# Design review: a nanobody against a dinitrogenase cofactor biosynthesis domain

## The starting design and how it sits

The target is a dinitrogenase iron-molybdenum cofactor biosynthesis domain-containing protein from Methanobacteriales, or possibly one domain of it. The binder is a nanobody of 116 residues, and both chains are numbered sequentially as shown.

Target sequence: MKIAVASTDGKVIDLHFGDANRFLIFELEDGEGKFQEMREKTSIPLNNHQERWVASIDLINDCKAVLCNKIGDEPTIELRKLGIKPIQLDCDVKDAIEECSKHLLN

Starting design: EVQLVESGGGLVQPGRSLTLSCAASGFPVEDWYVGWYRQAPGKQRELVAAILAEFTSYADSVKGRFTISRDNAKNSIYLQMNSLRPEDTALYYCAALDFYRGTWYWGQGTQVTVSS

Modelled complex:
Amino acid sequence: MKIAVASTDGKVIDLHFGDANRFLIFELEDGEGKFQEMREKTSIPLNNHQERWVASIDLINDCKAVLCNKIGDEPTIELRKLGIKPIQLDCDVKDAIEECSKHLLN
Amino acid sequence: EVQLVESGGGLVQPGRSLTLSCAASGFPVEDWYVGWYRQAPGKQRELVAAILAEFTSYADSVKGRFTISRDNAKNSIYLQMNSLRPEDTALYYCAALDFYRGTWYWGQGTQVTVSS
């Protein structure tokens, strides 16, 4: 299963879901989280908050979870409707991925 | 300013190995998304391998054969290419992403040709 991480440089989960221009995609396999790719928005200068978080959702719609520092109420609701679990964190990406691989895979 | 300089390409026989090097200047390789892309004639440029923080990723076609690595003291990244195949023939580019500007930087490329 795939999870998305809103991080500037892959060290700390530091980005707001809607403001992130890129997401790091990890694949959870065999109790491990492996970095798969980085995805970037193709149209960065968006004029309103809804356009920004809609673009974020579109970029990661194949993921089962998204780890971000902050997320608003509207995108939270929309993600849950899509079966994508929004998780707010402000810790190291490595630690978050390790915890997700244990929890999501049992 | 930001510069990426590749070296190590050449003509090799199938089954042999090559190591590509990319010397970076103007940014610390440990802090940026850096990697190797390749473009064969008539094909789109594709990701080969990338490194970000402590994480690495590989294209499916090179997993188990290629290894990306980083030497922070030399501000360089490397691509160890083992068990080379004719389909690995391509122009190989070192690339880096400035996270804050959203700007990609590319080297000029180094040619790898795998042929009998």

All structures and outcomes here come from a structure prediction model, not from measurement, and real binding may differ.

The nanobody lies across the target's strands and a neighbouring loop, T8 to K11. In CDR2, binder F55 rests against target F26, F35, V93 and K94, while binder L52 meets target D9, G10, L24 and F35. CDR3 covers target T8, D9, R22, M38 and E40. In CDR1, binder Y33 leans on target F35 and M38. Salt bridges join binder D31 to target K11 and binder E54 to target K94.

Each candidate is made from the best design so far, called the template, and compared with it.

## The CDR3 edge and the CDR2 patch

The first candidate carries W104Y. The binder's tryptophan lies against target M38 and E40 and hydrogen-bonds to E40. The result is a predicted gain, and this candidate becomes the template. Tyrosine keeps the hydrogen bond while giving up the M38 contact, which suggests that the bond matters more here than a broad ring.

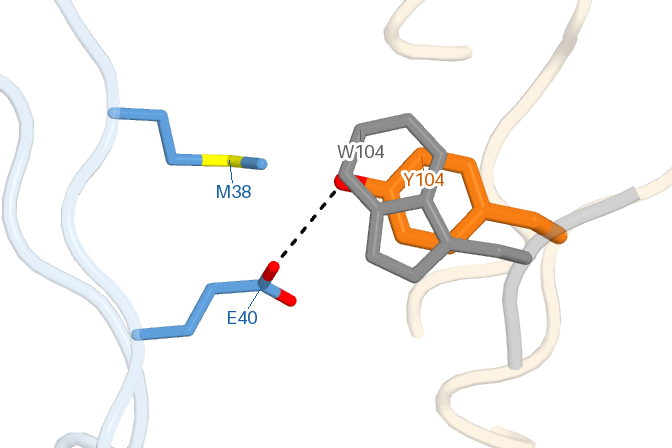
W104Y beside target M38 and E40, with the old side chain in gray, the new one in orange and target residues in blue. These views use one predicted model apiece and draw its polar contacts as dashes; only those that persist from model to model count as bonds in the text.

L52D replaces a CDR2 leucine that, in the template, touches target D9, G10 and L24. It comes out far behind in the prediction and is dropped. The model finds no reliable placement for the binder. A plausible cause is that aspartate brings a negative charge to a partly nonpolar site, next to the target's own D9.

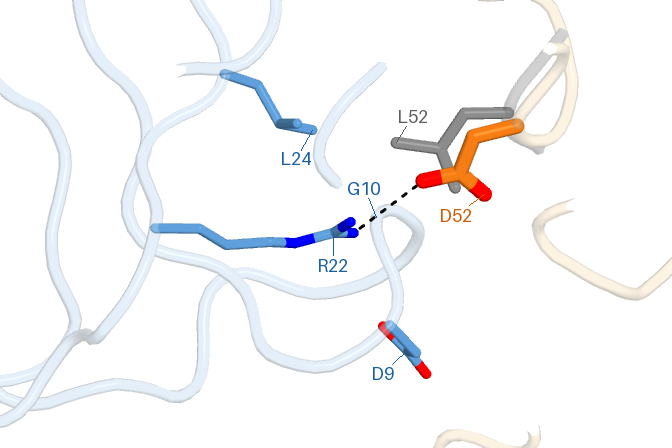
L52D with target D9, G10, R22 and L24.

T56W enlarges a CDR2 residue that only grazes target F35. The prediction is essentially unchanged, so the template keeps threonine. Tryptophan also just brushes F35, and binder E54 loses its packing against target K94. Position 56 seems too peripheral to make use of the added bulk.

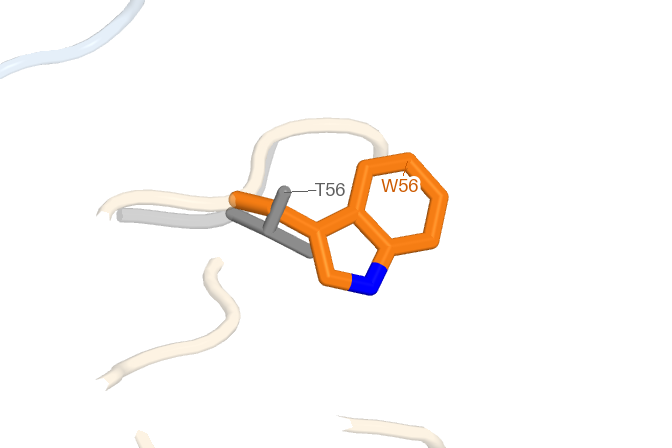
T56W, with no target residue near enough to be drawn.

F55H alters the binder ring seated among target F26, F35, V93 and K94. A large predicted loss follows, and phenylalanine stays. The complex no longer has a dependable pose. Histidine is smaller and more polar, and probably suits this hydrophobic patch between strands and helix poorly.

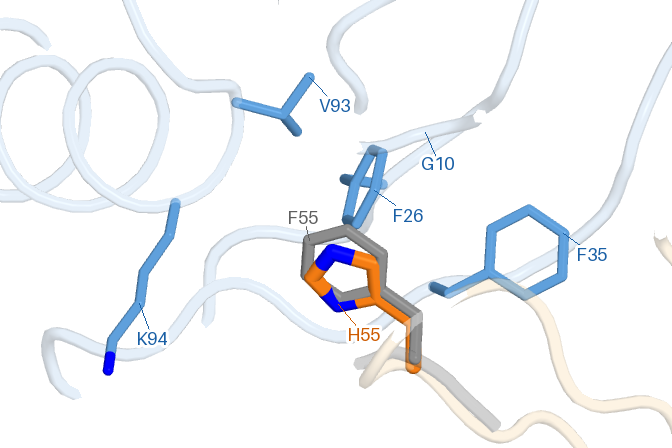
F55H among target G10, F26, F35, V93 and K94.

## CDR1 and CDR3 at the target loop

In CDR1, D31Y replaces the aspartate that forms a salt bridge with target K11. This candidate comes out behind in the prediction and is set aside. Its position on the target is uncertain, but losing the charge pair is a reasonable explanation, since tyrosine is neutral.

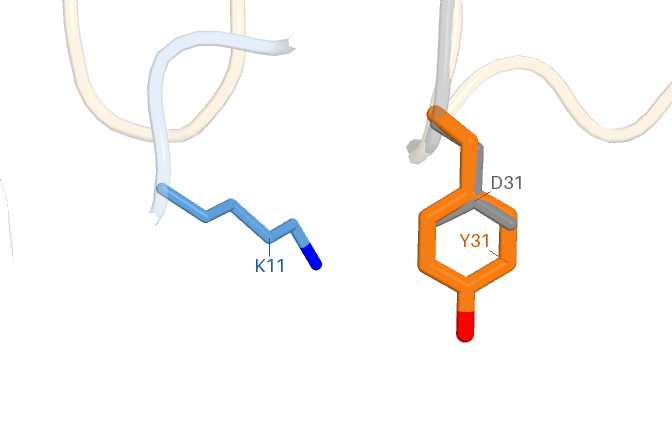
D31Y next to target K11.

F99G removes a CDR3 side chain that lies on target T8, D9 and R22, at a position whose backbone hydrogen-bonds to R22. The predicted gain is large, and the mutation joins W104Y in the template. Glycine retains only the backbone bond, and elsewhere binder K63 comes near the like-charged target K34. These contacts do not explain the gain. Perhaps the ring crowds the interface, or glycine lets the loop take a more comfortable shape.

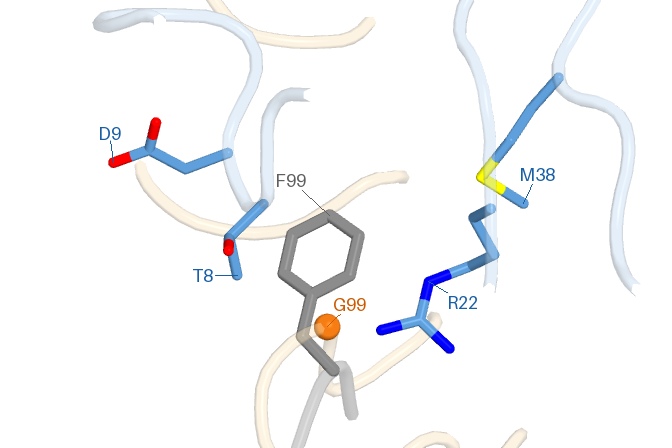
F99G with target T8, D9, R22 and M38.

## CDR2 along the target strands

F55P puts proline in place of the binder phenylalanine, which now contacts target F26, F35 and V93. The candidate falls far behind in the prediction and is not kept. No convincing docked arrangement emerges. Proline lacks the aromatic surface and also constrains the backbone, and either could be responsible.

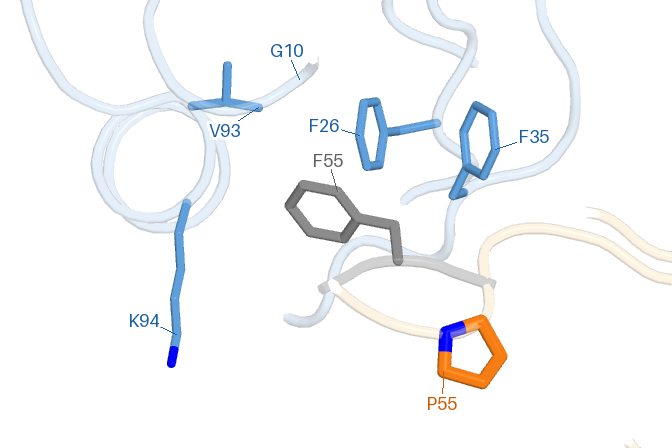
F55P laid onto the earlier design's pose, with target G10, F26, F35, V93 and K94.

S57T adds a methyl group to a binder serine that sits against target F35 and Q36. It comes out about level with the template, which retains serine. Threonine keeps both contacts and hydrogen-bonds to the backbone of both residues. The site appears to accept a slightly larger side chain, although the added bonds bring no clear benefit.

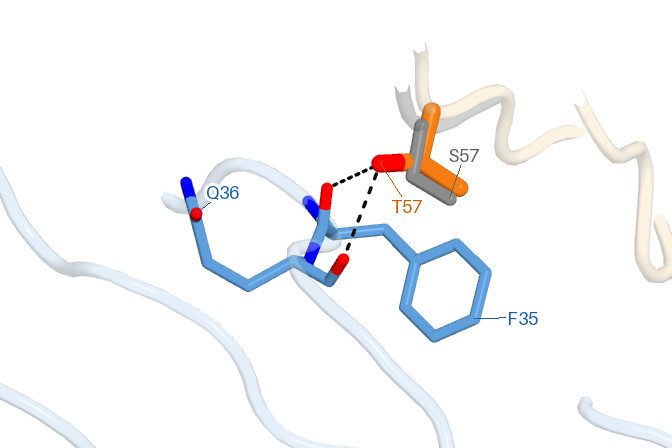
S57T beside target F35 and Q36.

S57W places a much larger residue at the same contact with target F35 and Q36. Here the predicted loss is large, and serine again stays. The model cannot settle on how the chains meet. Since serine and threonine both fit, the likely problem is a lack of room so close to the target's strand.

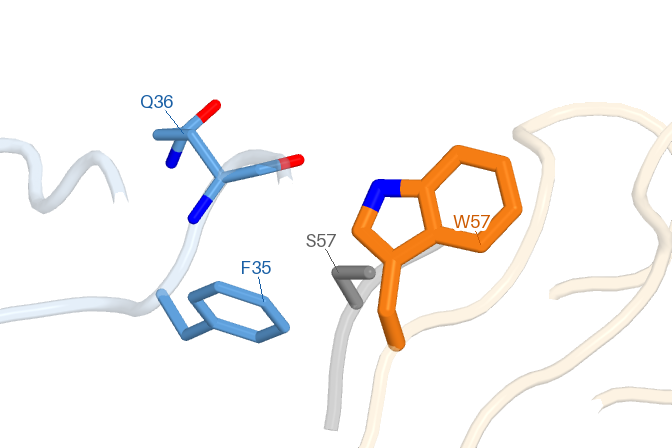
S57W beside target F35 and Q36.

## Contacts on the strands and helix

L97W changes the CDR3 leucine that rests on target R22 and M38. The outcome is a predicted loss, leaving the template as it is. Tryptophan keeps those contacts and also reaches target N21 and E40, while the backbone bond from binder G99 moves from target R22 to N21. The larger ring may win its extra contacts by displacing the loop.

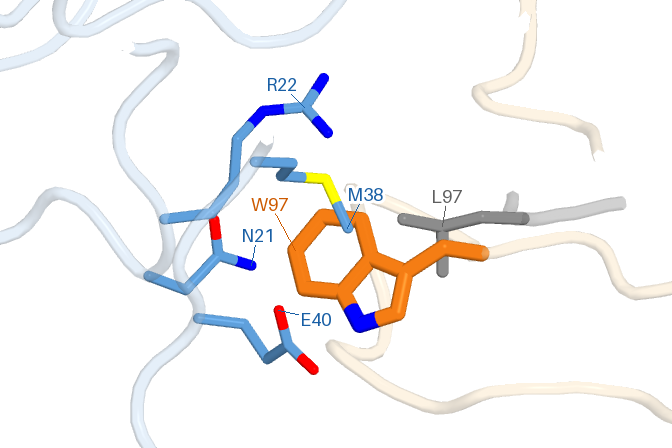
L97W with target N21, R22, M38 and E40.

E54W replaces the CDR2 glutamate that lies along target K94, on the helix, and pairs with its charge. It comes out behind in the prediction and is not carried forward. Tryptophan touches target K11 and K94 but cannot form a salt bridge. Contact with these lysines seems a poor substitute for a complementary charge.

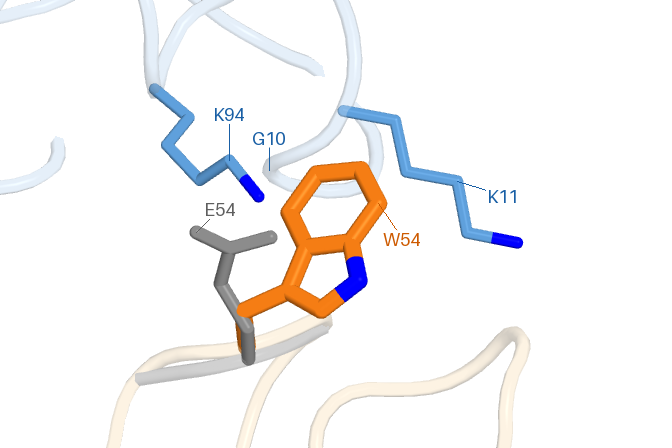
E54W near target G10, K11 and K94.

F55G strips away the binder side chain that meets target F26, F35 and V93. The prediction shows a large loss, and the candidate is discarded. As with histidine and proline, the binder has no well-defined position. Together, the three mutations suggest that the phenyl ring anchors CDR2.

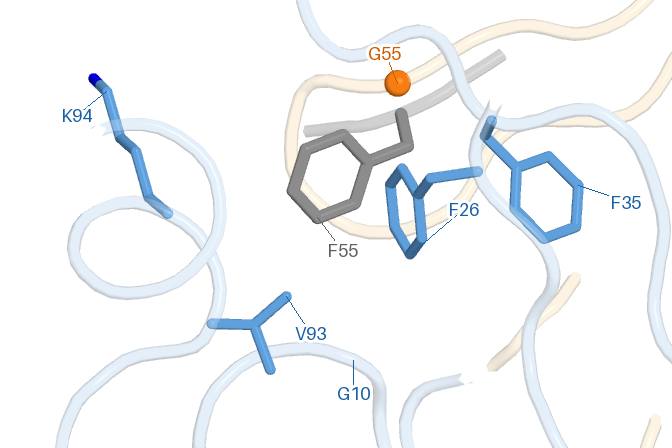
F55G among target G10, F26, F35, V93 and K94.

Y104M exchanges the CDR3 tyrosine, which in the template both hydrogen-bonds to target E40 and rests against it. Methionine comes out far behind in the prediction, so tyrosine remains. The new side chain makes no consistent contact with the target. Tryptophan and tyrosine each offer a rigid ring with a hydrogen-bond donor, and methionine probably suffers from having neither.

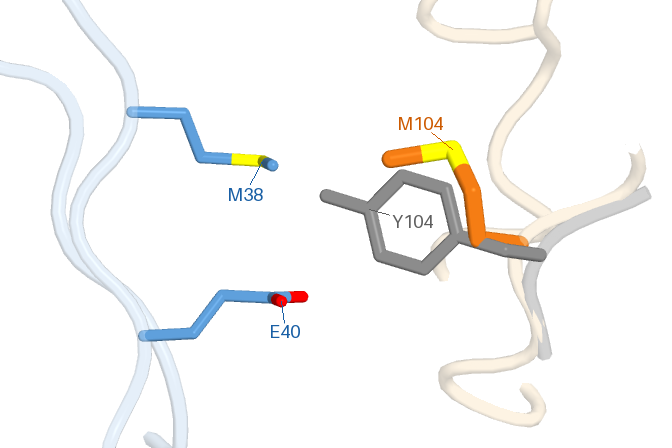
Y104M beside target M38 and E40.

L97F puts another aromatic residue in place of the binder leucine on target R22 and M38. This brings a predicted loss, and leucine is retained. Phenylalanine holds both contacts and adds target E40, while binder G99 gains a backbone bond to target N21. As with tryptophan, the extra contacts do not help, perhaps because a ring changes how CDR3 sits.

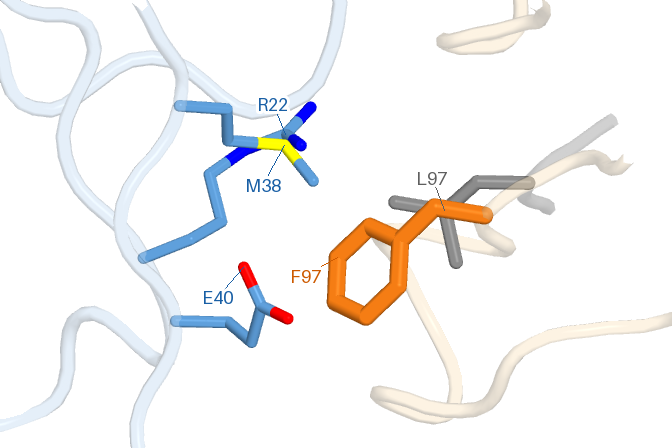
L97F with target R22, M38 and E40.

## Around the target loop and R22

L52I moves the branch point of the CDR2 side chain that touches target D9, G10 and L24. The candidate comes out far ahead in the prediction and becomes the template. Isoleucine keeps those contacts and also reaches target F35, as leucine does in the starting design. Binder K63 is no longer close to target K34. Isoleucine probably fits the site better while preserving the nonpolar character that aspartate lacks, and separating the lysines may also help.

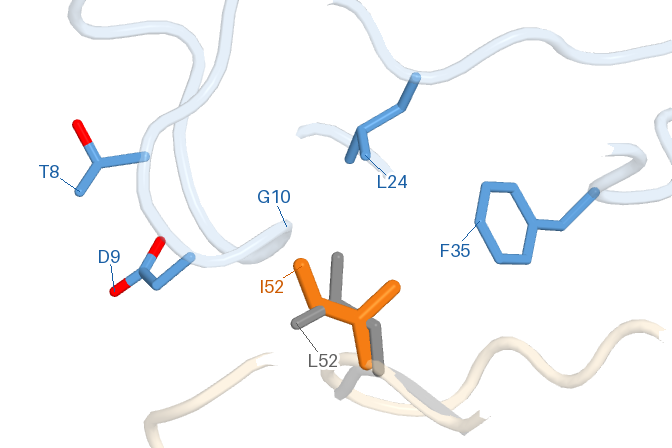
L52I with target T8, D9, G10, L24 and F35.

G102R adds a long, positive side chain at a CDR3 glycine that scarcely reaches target R22. The result is a large predicted loss, and glycine stays. Arginine lies against target N21, and binder L97 loses its contact with target R22. Repulsion between the arginines, added bulk or reduced backbone freedom could each disturb the loop.

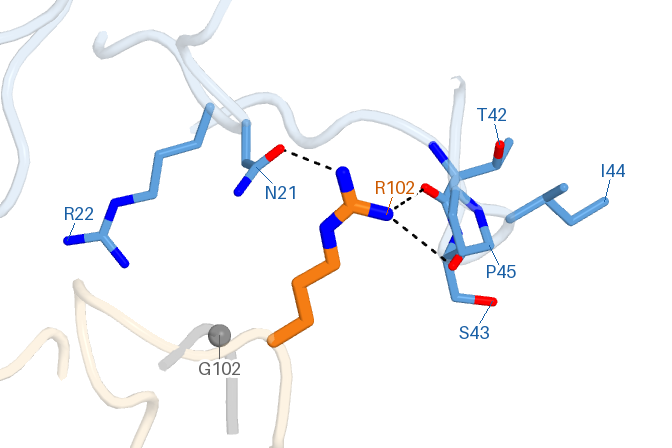
G102R with target N21, R22, T42, S43, I44 and P45.

Y100N shrinks a CDR3 residue that now makes only glancing contact with target T8. The prediction hardly moves, and the template keeps tyrosine. Asparagine touches T8 just as lightly, so this side chain appears to contribute little.

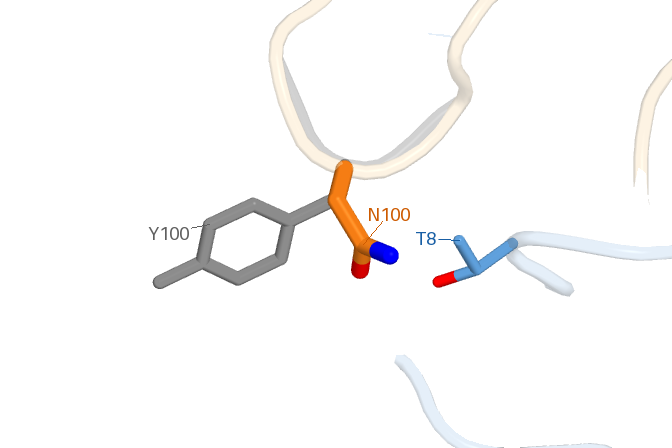
Y100N near target T8.

## The whole interface

The best design carries L52I, F99G and W104Y. It comes out far ahead of the starting design in the prediction, and its interface is modelled with confidence.

Final design: EVQLVESGGGLVQPGRSLTLSCAASGFPVEDWYVGWYRQAPGKQRELVAAIIAEFTSYADSVKGRFTISRDNAKNSIYLQMNSLRPEDTALYYCAALDGYRGTYYWGQGTQVTVSS

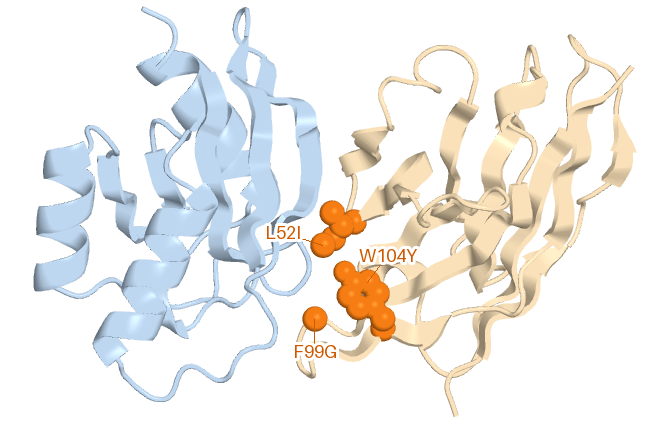
The final complex, with the target in pale blue, the binder in pale orange and the side chains that differ from the start as orange spheres.

The predictions favor a hydrophobic centre in CDR2: phenylalanine at binder position 55 against target F26, F35, V93 and K94, and isoleucine at 52 against target D9, G10, L24 and F35. Around it, they favor acidic residues at binder positions 31 and 54 to pair with target K11 and K94, and a small residue, serine or threonine, at 57. Binder Y33 and A53 also touch the target, but no candidate varies them.

In CDR3, the predictions prefer leucine at 97 on target R22 and M38, glycine at 99 with its backbone bond to R22, and tyrosine at 104 bonded to target E40. Binder positions 56 and 100 tolerate the one substitution tried at each.

The changes to avoid, by the same predictions, are a negative charge at 52, loss of the phenyl ring at 55, loss of either salt bridge, bulky rings at 57 or 97, arginine in place of glycine at 102, and a side chain at 104 that cannot hydrogen-bond to target E40. On this surface, modelled binding appears to depend more on fit and matching charge than on added bulk.